Interviewer: The starting design is a nanobody against a phytocyanin domain-containing protein from Vigna.

Target: MLVLCSDMAHATNYVVGGRDGWSTNASSWSGKVFKTGDKLLFVYDATKHNVVVVDQGGYNSCSAPAGSKTYQTGHDYIQLLKGLSYFISSFPGDCQAGTKFSCTAL

Starting nanobody: QVQLVESGGGLVQAGGSLRLSCAASGFTISTQKVHWYRQAPGKEREWVAAISPDGGSTHYADSVKGRFTISRDNAKNTVYLQMNSLKPEDTAVYYCNVLVLTSPFYGIDYWGQGTQVTVSS

The predicted pose of the binder on its target:
Amino acid sequence: MLVLCSDMAHATNYVVGGRDGWSTNASSWSGKVFKTGDKLLFVYDATKHNVVVVDQGGYNSCSAPAGSKTYQTGHDYIQLLKGLSYFISSFPGDCQAGTKFSCTAL
Amino acid sequence: QVQLVESGGGLVQAGGSLRLSCAASGFTISTQKVHWYRQAPGKEREWVAAISPDGGSTHYADSVKGRFTISRDNAKNTVYLQMNSLKPEDTAVYYCNVLVLTSPFYGIDYWGQGTQVTVSS
Repeated sequence: MLVLCSDMAHATNYVVGGRDGWSTNASSWSGKVFKTGDKLLFVYDATKHNVVVVDQGGYNSCSAPAGSKTYQTGHDYIQLLKGLSYFISSFPGDCQAGTKFSCTAL
Repeated sequence: QVQLVESGGGLVQAGGSLRLSCAASGFTISTQKVHWYRQAPGKEREWVAAISPDGGSTHYADSVKGRFTISRDNAKNTVYLQMNSLKPEDTAVYYCNVLVLTSPFYGIDYWGQGTQVTVSS
């Protein structure tokens, strides 16, 4: 019981961008391989960034179509689905400056 | 055992004030950046404020800037959120949070159970 209840309160999370958080350094850590169901944690100033789930085209072009799943709490947990995942900030200039992250979950 | 316990919530009239406390046990809060978040019914959790370990740097969401003040008393292992000029839209459960990095890219997130704030019009 206690072990199963620790997912949100005491779980170890991969912090995207590490100590710098979700910022221009995030793209340099892209390409890491995870397991399906692993959680990413995005920590940032929500007045300056957001987290948008995109496809490879949106990742490469730094574009987020209307209706894209968007997080903006400043402390976002995103559980990985099997396969490739792509994340950008849609704030002006952010994605182009490196506020983007990609990974694979097996 | 590491714990964060929020207190000080309650029912207050619009324009009123409350002071929330976040008491830490099982670790020393003075080495950690502390955040306050809130979650209203049916809404996603929203960041409210943050304070640096030494208290020298504070940050606020635009929706609370000028009305809320985050502070800390490291001798009491406690962080506070002074909430003034409260509005009905401030109604939420308020949580404190500490992220403890255990390696360059991995950390343990600690959350309290939350304290309810209800602001009546």

How does it sit?

Designer: All structures and binding effects here are computed, and none has been checked experimentally. Numbering is sequential along each chain, without an antibody scheme. The nanobody's CDR3 loop lies along a target strand, with F105 and G107 making backbone hydrogen bonds to target V15 and N13. Nearby, binder D109 and framework residues Y37, R45 and W111 gather around target H75.

Interviewer: That is our running best, then. What does the binder mutation Y106T do?

Designer: Y106 rests against target T12, N13 and Y14. The modelled interaction stays about the same. Threonine keeps T12 and Y14, though binder F105 loses target G17 and G18. The ring at 106 seems dispensable, but the mutation is not kept.

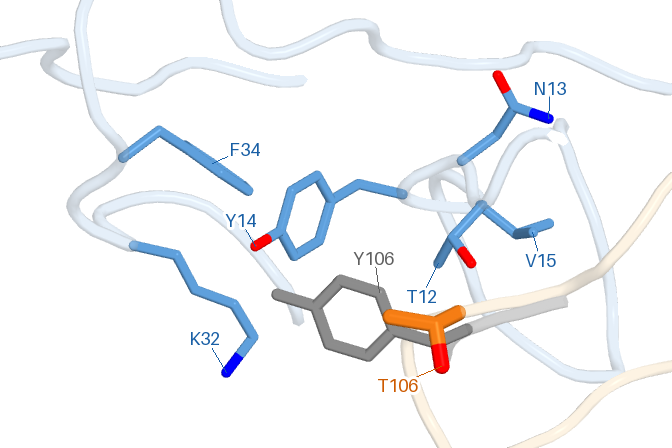
Y106T beside target T12, N13 and Y14, with the old side chain gray, the new one orange and target residues blue. Each close-up shows one of several predicted models, with close polar atoms joined by dashes; some don't hold up in repeat predictions, and the text doesn't count them.

Interviewer: And G107L, next door?

Designer: G107 pairs its backbone with target N13. The mutant is a poorer predicted binder, with no reliable placement on the target. Leucine may disturb the way this loop lies against the strand.

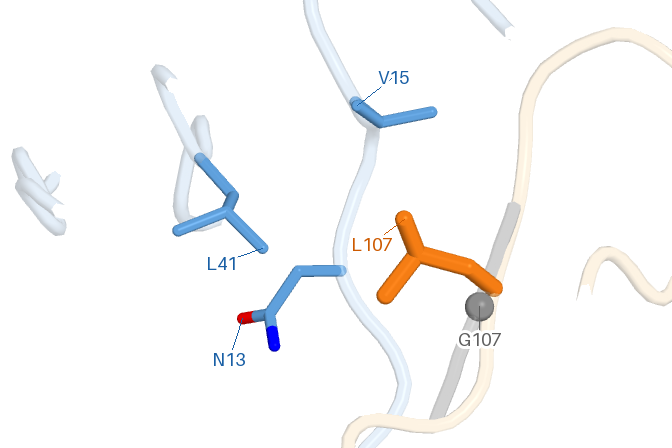
G107L with target N13, V15 and L41.

Interviewer: What about F105L with Y106W?

Designer: The F105 ring touches target Y14, G17, G18 and W29, while Y106 lies along target T12 to Y14. The modelled interaction gets weaker. The pose is uncertain, and this pair cannot separate losing one ring from enlarging the other.

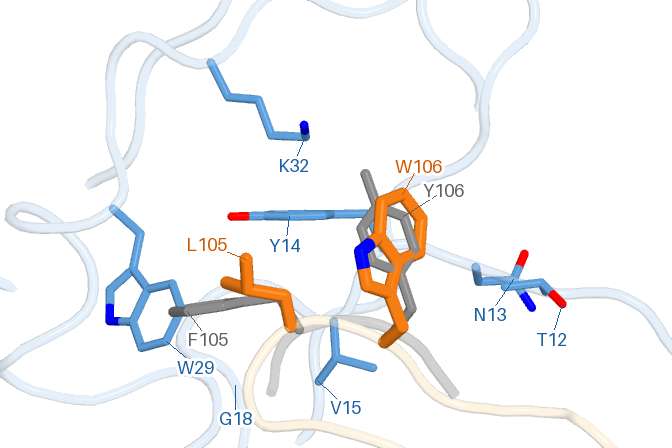
F105L and Y106W near target T12, Y14 and W29.

Interviewer: How does G107F with D109E fare?

Designer: G107 has its backbone bond to target N13, and D109 hydrogen-bonds to target H75 and Y77. Together the mutations give a poorer predicted binder. No dependable contacts emerge, so neither can be blamed alone.

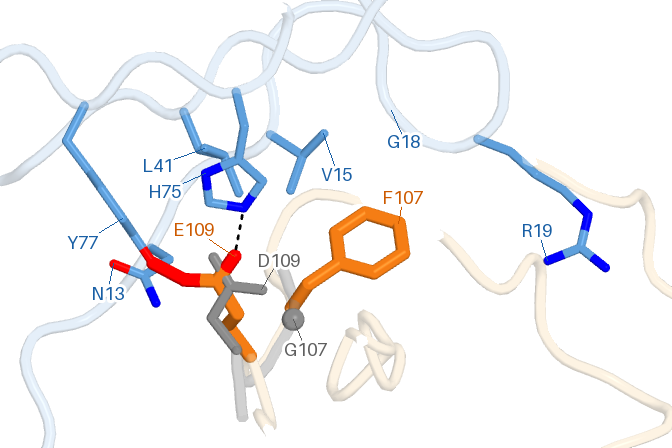
G107F and D109E with target N13, V15, H75 and Y77.

Interviewer: Suppose Y106T comes with Y110F.

Designer: Y106 contacts target T12 to Y14, and Y110 leans on target H10. Predicted binding is essentially unchanged, so the running best stands. Threonine behaves as before, and F110 only grazes H10, suggesting that contact contributes little.

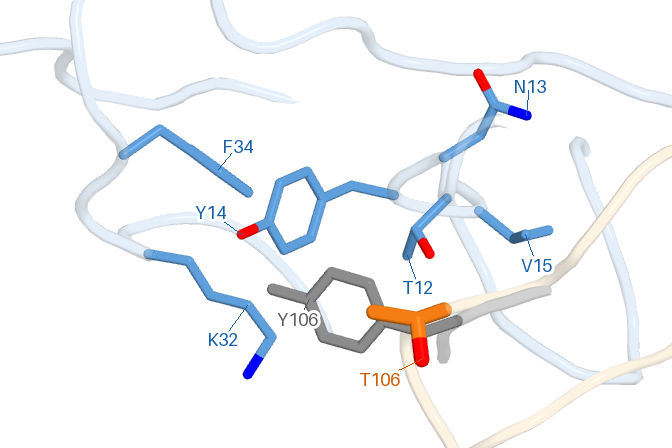
Y106T with target T12, N13 and Y14.

Interviewer: What happens with D109F?

Designer: D109 both touches and hydrogen-bonds to target H75 and Y77. Phenylalanine weakens the modelled interaction and leaves the pose unresolved. Its ring cannot accept those hydrogen bonds as a carboxylate does, which probably matters.

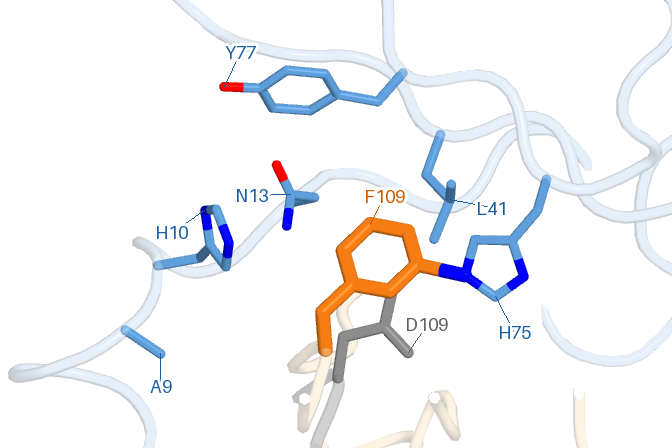
D109F near target L41, H75 and Y77.

Interviewer: And G107V?

Designer: Again this replaces the glycine paired with target N13, and the result is a poorer predicted binder. There is no trustworthy pose to interpret. Valine generally suits strands, but that preference is apparently insufficient here.

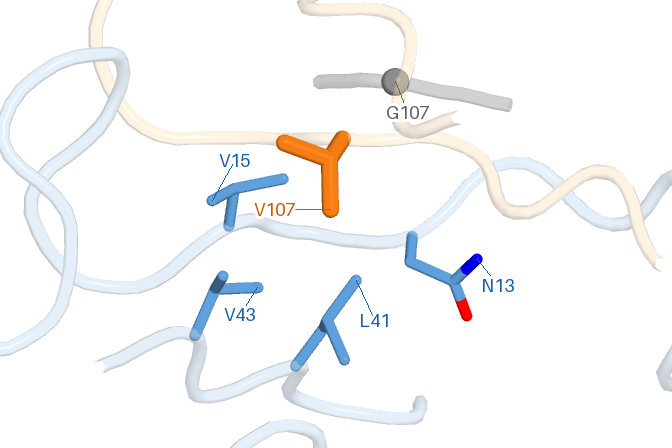
G107V laid onto the earlier design's pose, with target N13, V15, L41 and V43.

Interviewer: What does F105I do?

Designer: F105 reaches the target's aromatic Y14 and W29. With isoleucine the modelled interaction gets weaker, and the placement becomes doubtful. A shorter, branched side chain may cover those rings less well.

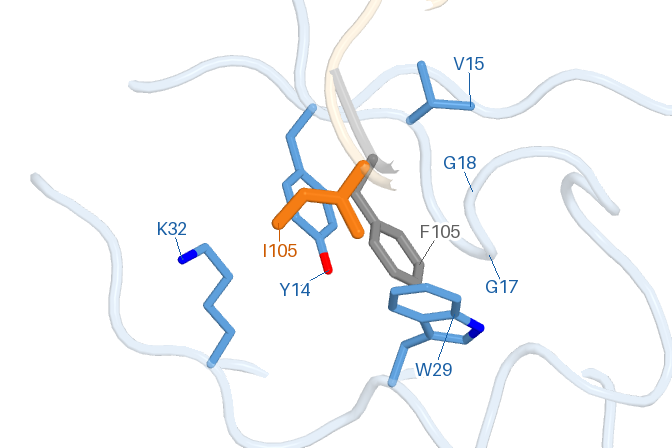
F105I among target Y14, G17, G18 and W29.

Interviewer: And F105L alone?

Designer: It removes the same ring from target Y14 and W29. This too is a poorer predicted binder, without a settled pose. Since leucine and isoleucine are both hydrophobic, the site probably prefers a broad aromatic face.

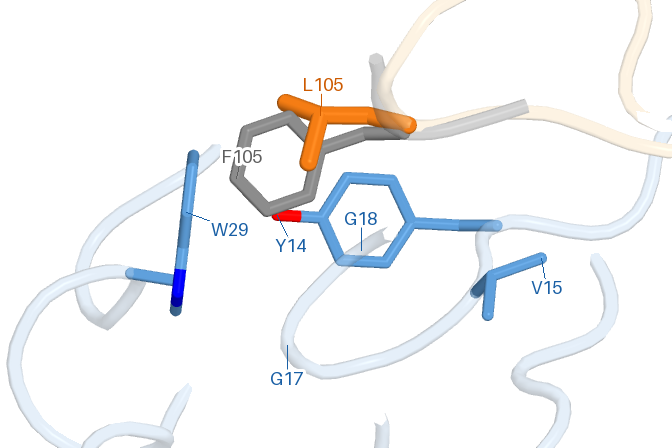
F105L beside target Y14, V15 and W29.

Interviewer: What about L101G?

Designer: Binder L101 lies against target V15 and R19. The modelled interaction weakens, and no clear arrangement emerges. Glycine removes a nonpolar contact and may also loosen the loop.

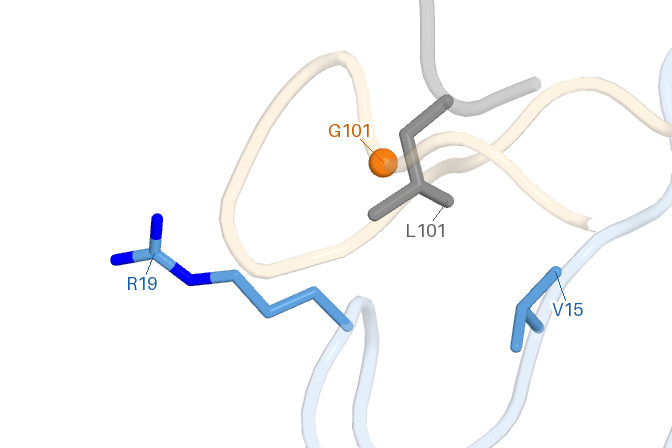
L101G with target V15 and R19.

Interviewer: How does G107R compare?

Designer: The glycine holds target N13 through its backbone. Arginine makes a poorer predicted binder, so the starting design remains the running best. The contacts are uncertain, but a long, charged side chain may be ill suited to the surface around target V15.

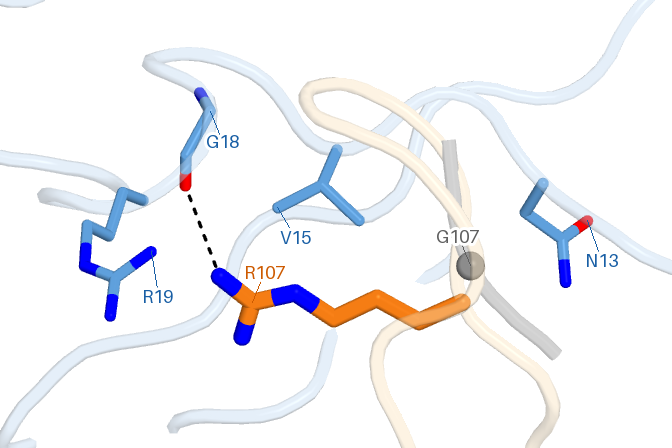
G107R near target N13, V15, G18 and R19.

Interviewer: What comes of N97Y with D109E?

Designer: N97 only brushes target H75, while D109 bonds to target H75 and Y77. The modelled interaction gets much stronger, and this mutant becomes the running best.

Y97 now lies against H75. E109 retains both hydrogen bonds, touches target H10 and T12, and pairs its backbone with H10. Binder Y37 gains contact with target G74, L101 with target G18, and G107 forms a backbone bond to target T12. Meanwhile, binder Y37 and R45 lose their hydrogen bonds to H75, and L99 leaves target L41. A ring against the histidine and a longer acid plausibly seat the loop better, though the credit belongs to the pair.

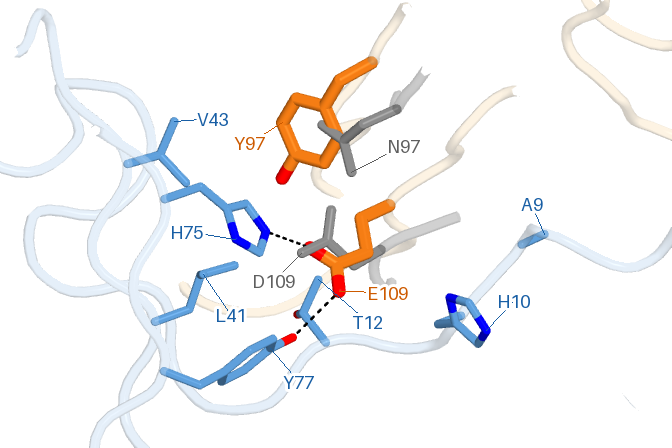
N97Y and D109E with target H10, T12, H75 and Y77.

Interviewer: On that design, what does F105W do?

Designer: F105 still touches target Y14, G17, G18 and W29. Tryptophan gives a better predicted binder and is carried forward. It keeps Y14, W29 and the backbone bond to target V15, trading the glycines for target K32, F34 and F101. The larger ring system seems to fill this aromatic hollow more fully.

Binder P104 also meets target W29, and E109 exchanges target T12 for L41. The bond from G107 to target T12 goes, as does a contact between I108 and target A9.

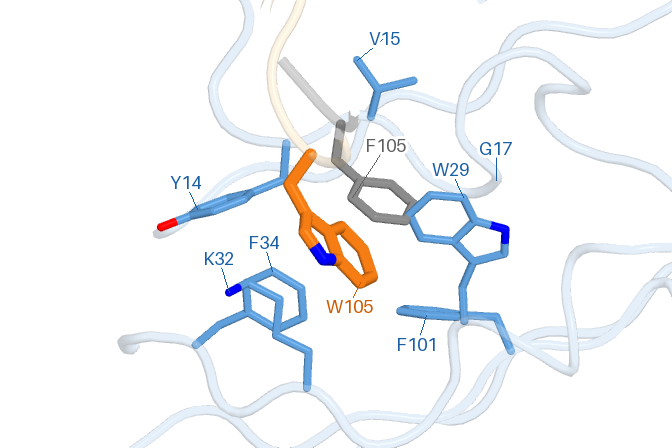
F105W among target Y14, W29, K32, F34 and F101.

Interviewer: And K33Q, in CDR1?

Designer: Binder K33 has no consistent contact with the target. The modelled interaction nevertheless gets far weaker. Glutamine has none either, so the contacts do not explain this result.

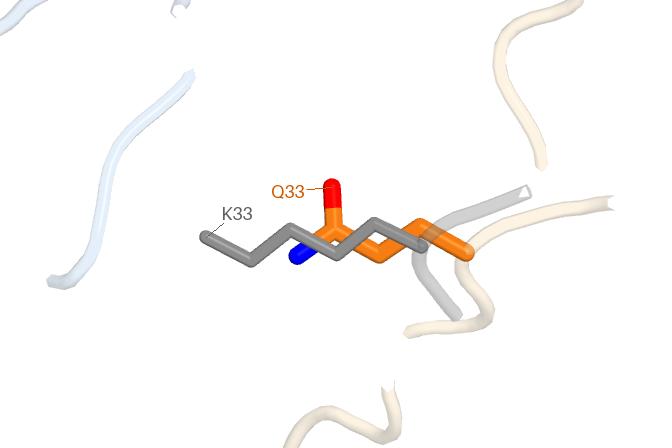
K33Q, with no target residue close enough to be drawn.

Interviewer: What about Y97N with E109H?

Designer: Y97 rests on target H75, while E109 bonds to target H75 and Y77 and touches L41. This is a much poorer predicted binder, with no reliable pose. Losing the ring and the carboxylate together probably undermines that patch, although their shares are unknown.

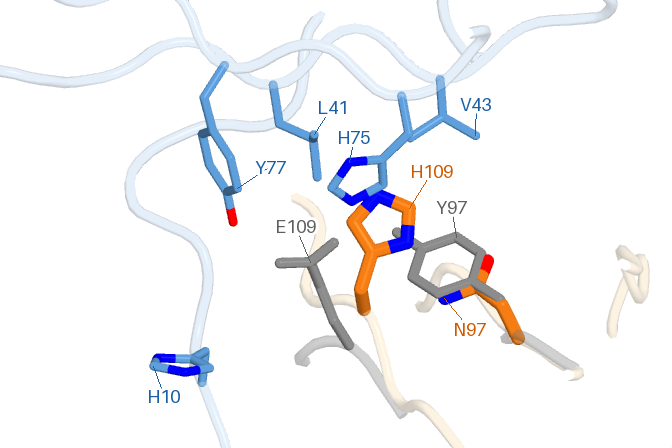
Y97N and E109H laid onto the earlier design's pose, with target L41, H75 and Y77.

Interviewer: And W105R with E109P?

Designer: W105 occupies the aromatic hollow, and E109 holds target H75 and Y77. The modelled interaction weakens sharply, and the placement is unclear. Arginine may fit the hollow badly, while proline removes the acid and constrains the backbone. Either or both could be responsible.

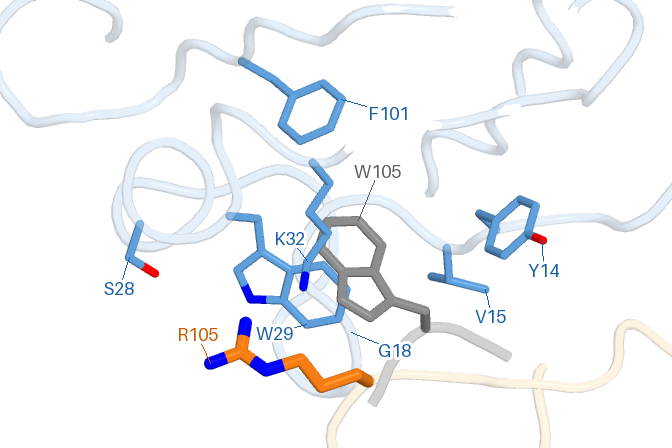
W105R near target Y14, W29, K32 and F101.

Interviewer: What does G107N do here?

Designer: In the running best, G107 just skims target V15. The mutant is a far poorer predicted binder. Asparagine does contact V15, but binder W105 loses its backbone bond to that residue. A polar amide on this nonpolar surface may unsettle the strand pairing.

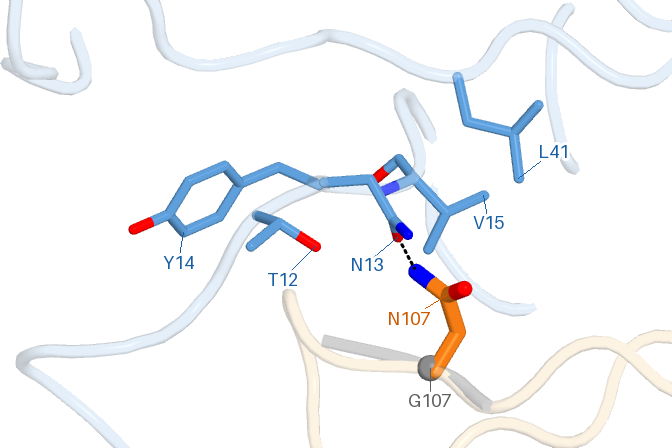
G107N beside target N13, V15 and L41.

Interviewer: How about I108E?

Designer: I108 has no lasting target contact in this design. The modelled interaction hardly changes, and the mutation is left behind. Glutamate finds no steady partner either, so the position probably faces solvent.

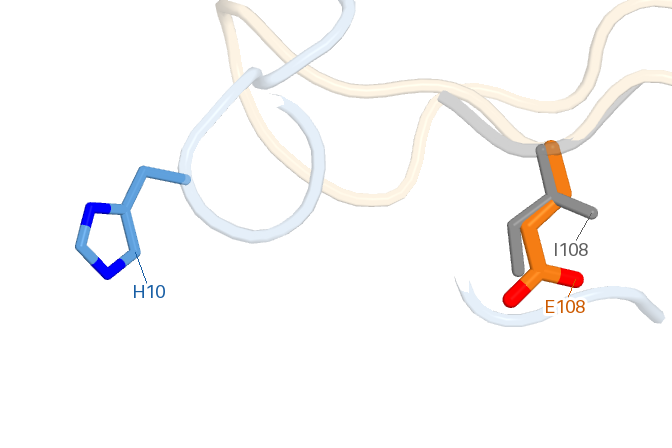
I108E with target H10.

Interviewer: And G107F on this running best?

Designer: The glycine offers only that glancing contact with target V15. With phenylalanine the modelled interaction gets stronger, making this the new running best. F107 spreads across target N13, Y14, V15, L41 and Y77. Binder L99 and L101 give up V15, and E109 gives up L41, so the ring seems to take over that largely nonpolar patch.

Earlier, G107F with D109E weakens predicted binding. The difference now is the presence of Y97 and W105, which may position the loop so that the ring fits.

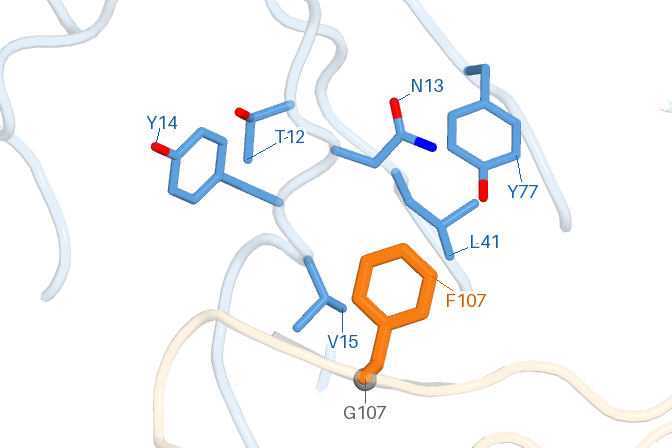
G107F among target N13, Y14, V15, L41 and Y77.

Interviewer: Which design is best overall?

Designer: The one carrying N97Y, F105W, G107F and D109E. It is a far better predicted binder than the start, and its interface is modelled with confidence.

Final nanobody: QVQLVESGGGLVQAGGSLRLSCAASGFTISTQKVHWYRQAPGKEREWVAAISPDGGSTHYADSVKGRFTISRDNAKNTVYLQMNSLKPEDTAVYYCYVLVLTSPWYFIEYWGQGTQVTVSS

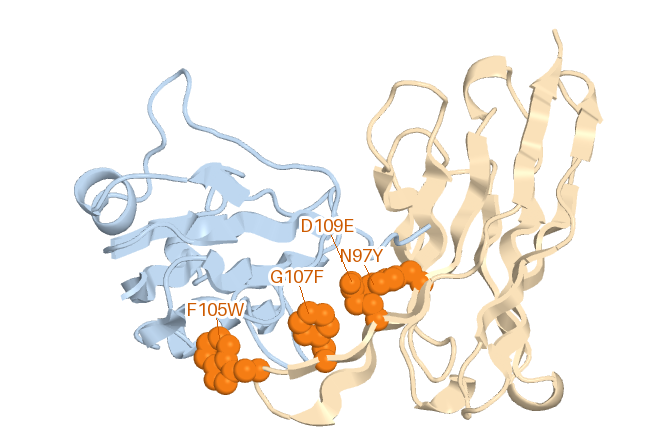
The whole final complex, with the target pale blue, the binder pale orange and side chains that differ from the start as orange spheres.

Interviewer: What does this target want from a binder?

Designer: The predictions favor a CDR3 that pairs its backbone with target V15 and presents aromatic side chains. Tryptophan at 105 suits the hollow around target Y14, W29 and F34. Tyrosine at 97 and glutamate at 109, favored as a pair, supply a ring against target H75 and hydrogen bonds to H75 and Y77. With those in place, phenylalanine at 107 covers target V15 and L41. Binder L101 meets target G18 and R19, while framework Y37, E44, W47 and W111 add contacts along target T73 to H75.

The predictions argue against aliphatic replacements at binder position 105, glycine at 101, losing the acid at 109, polar side chains at 107 and the unexplained K33Q. Positions 106, 108 and 110 tolerate threonine, glutamate and phenylalanine, respectively. Bulk at 107 is favored only once the surrounding residues have changed, so a side chain has to be judged in the loop that will carry it.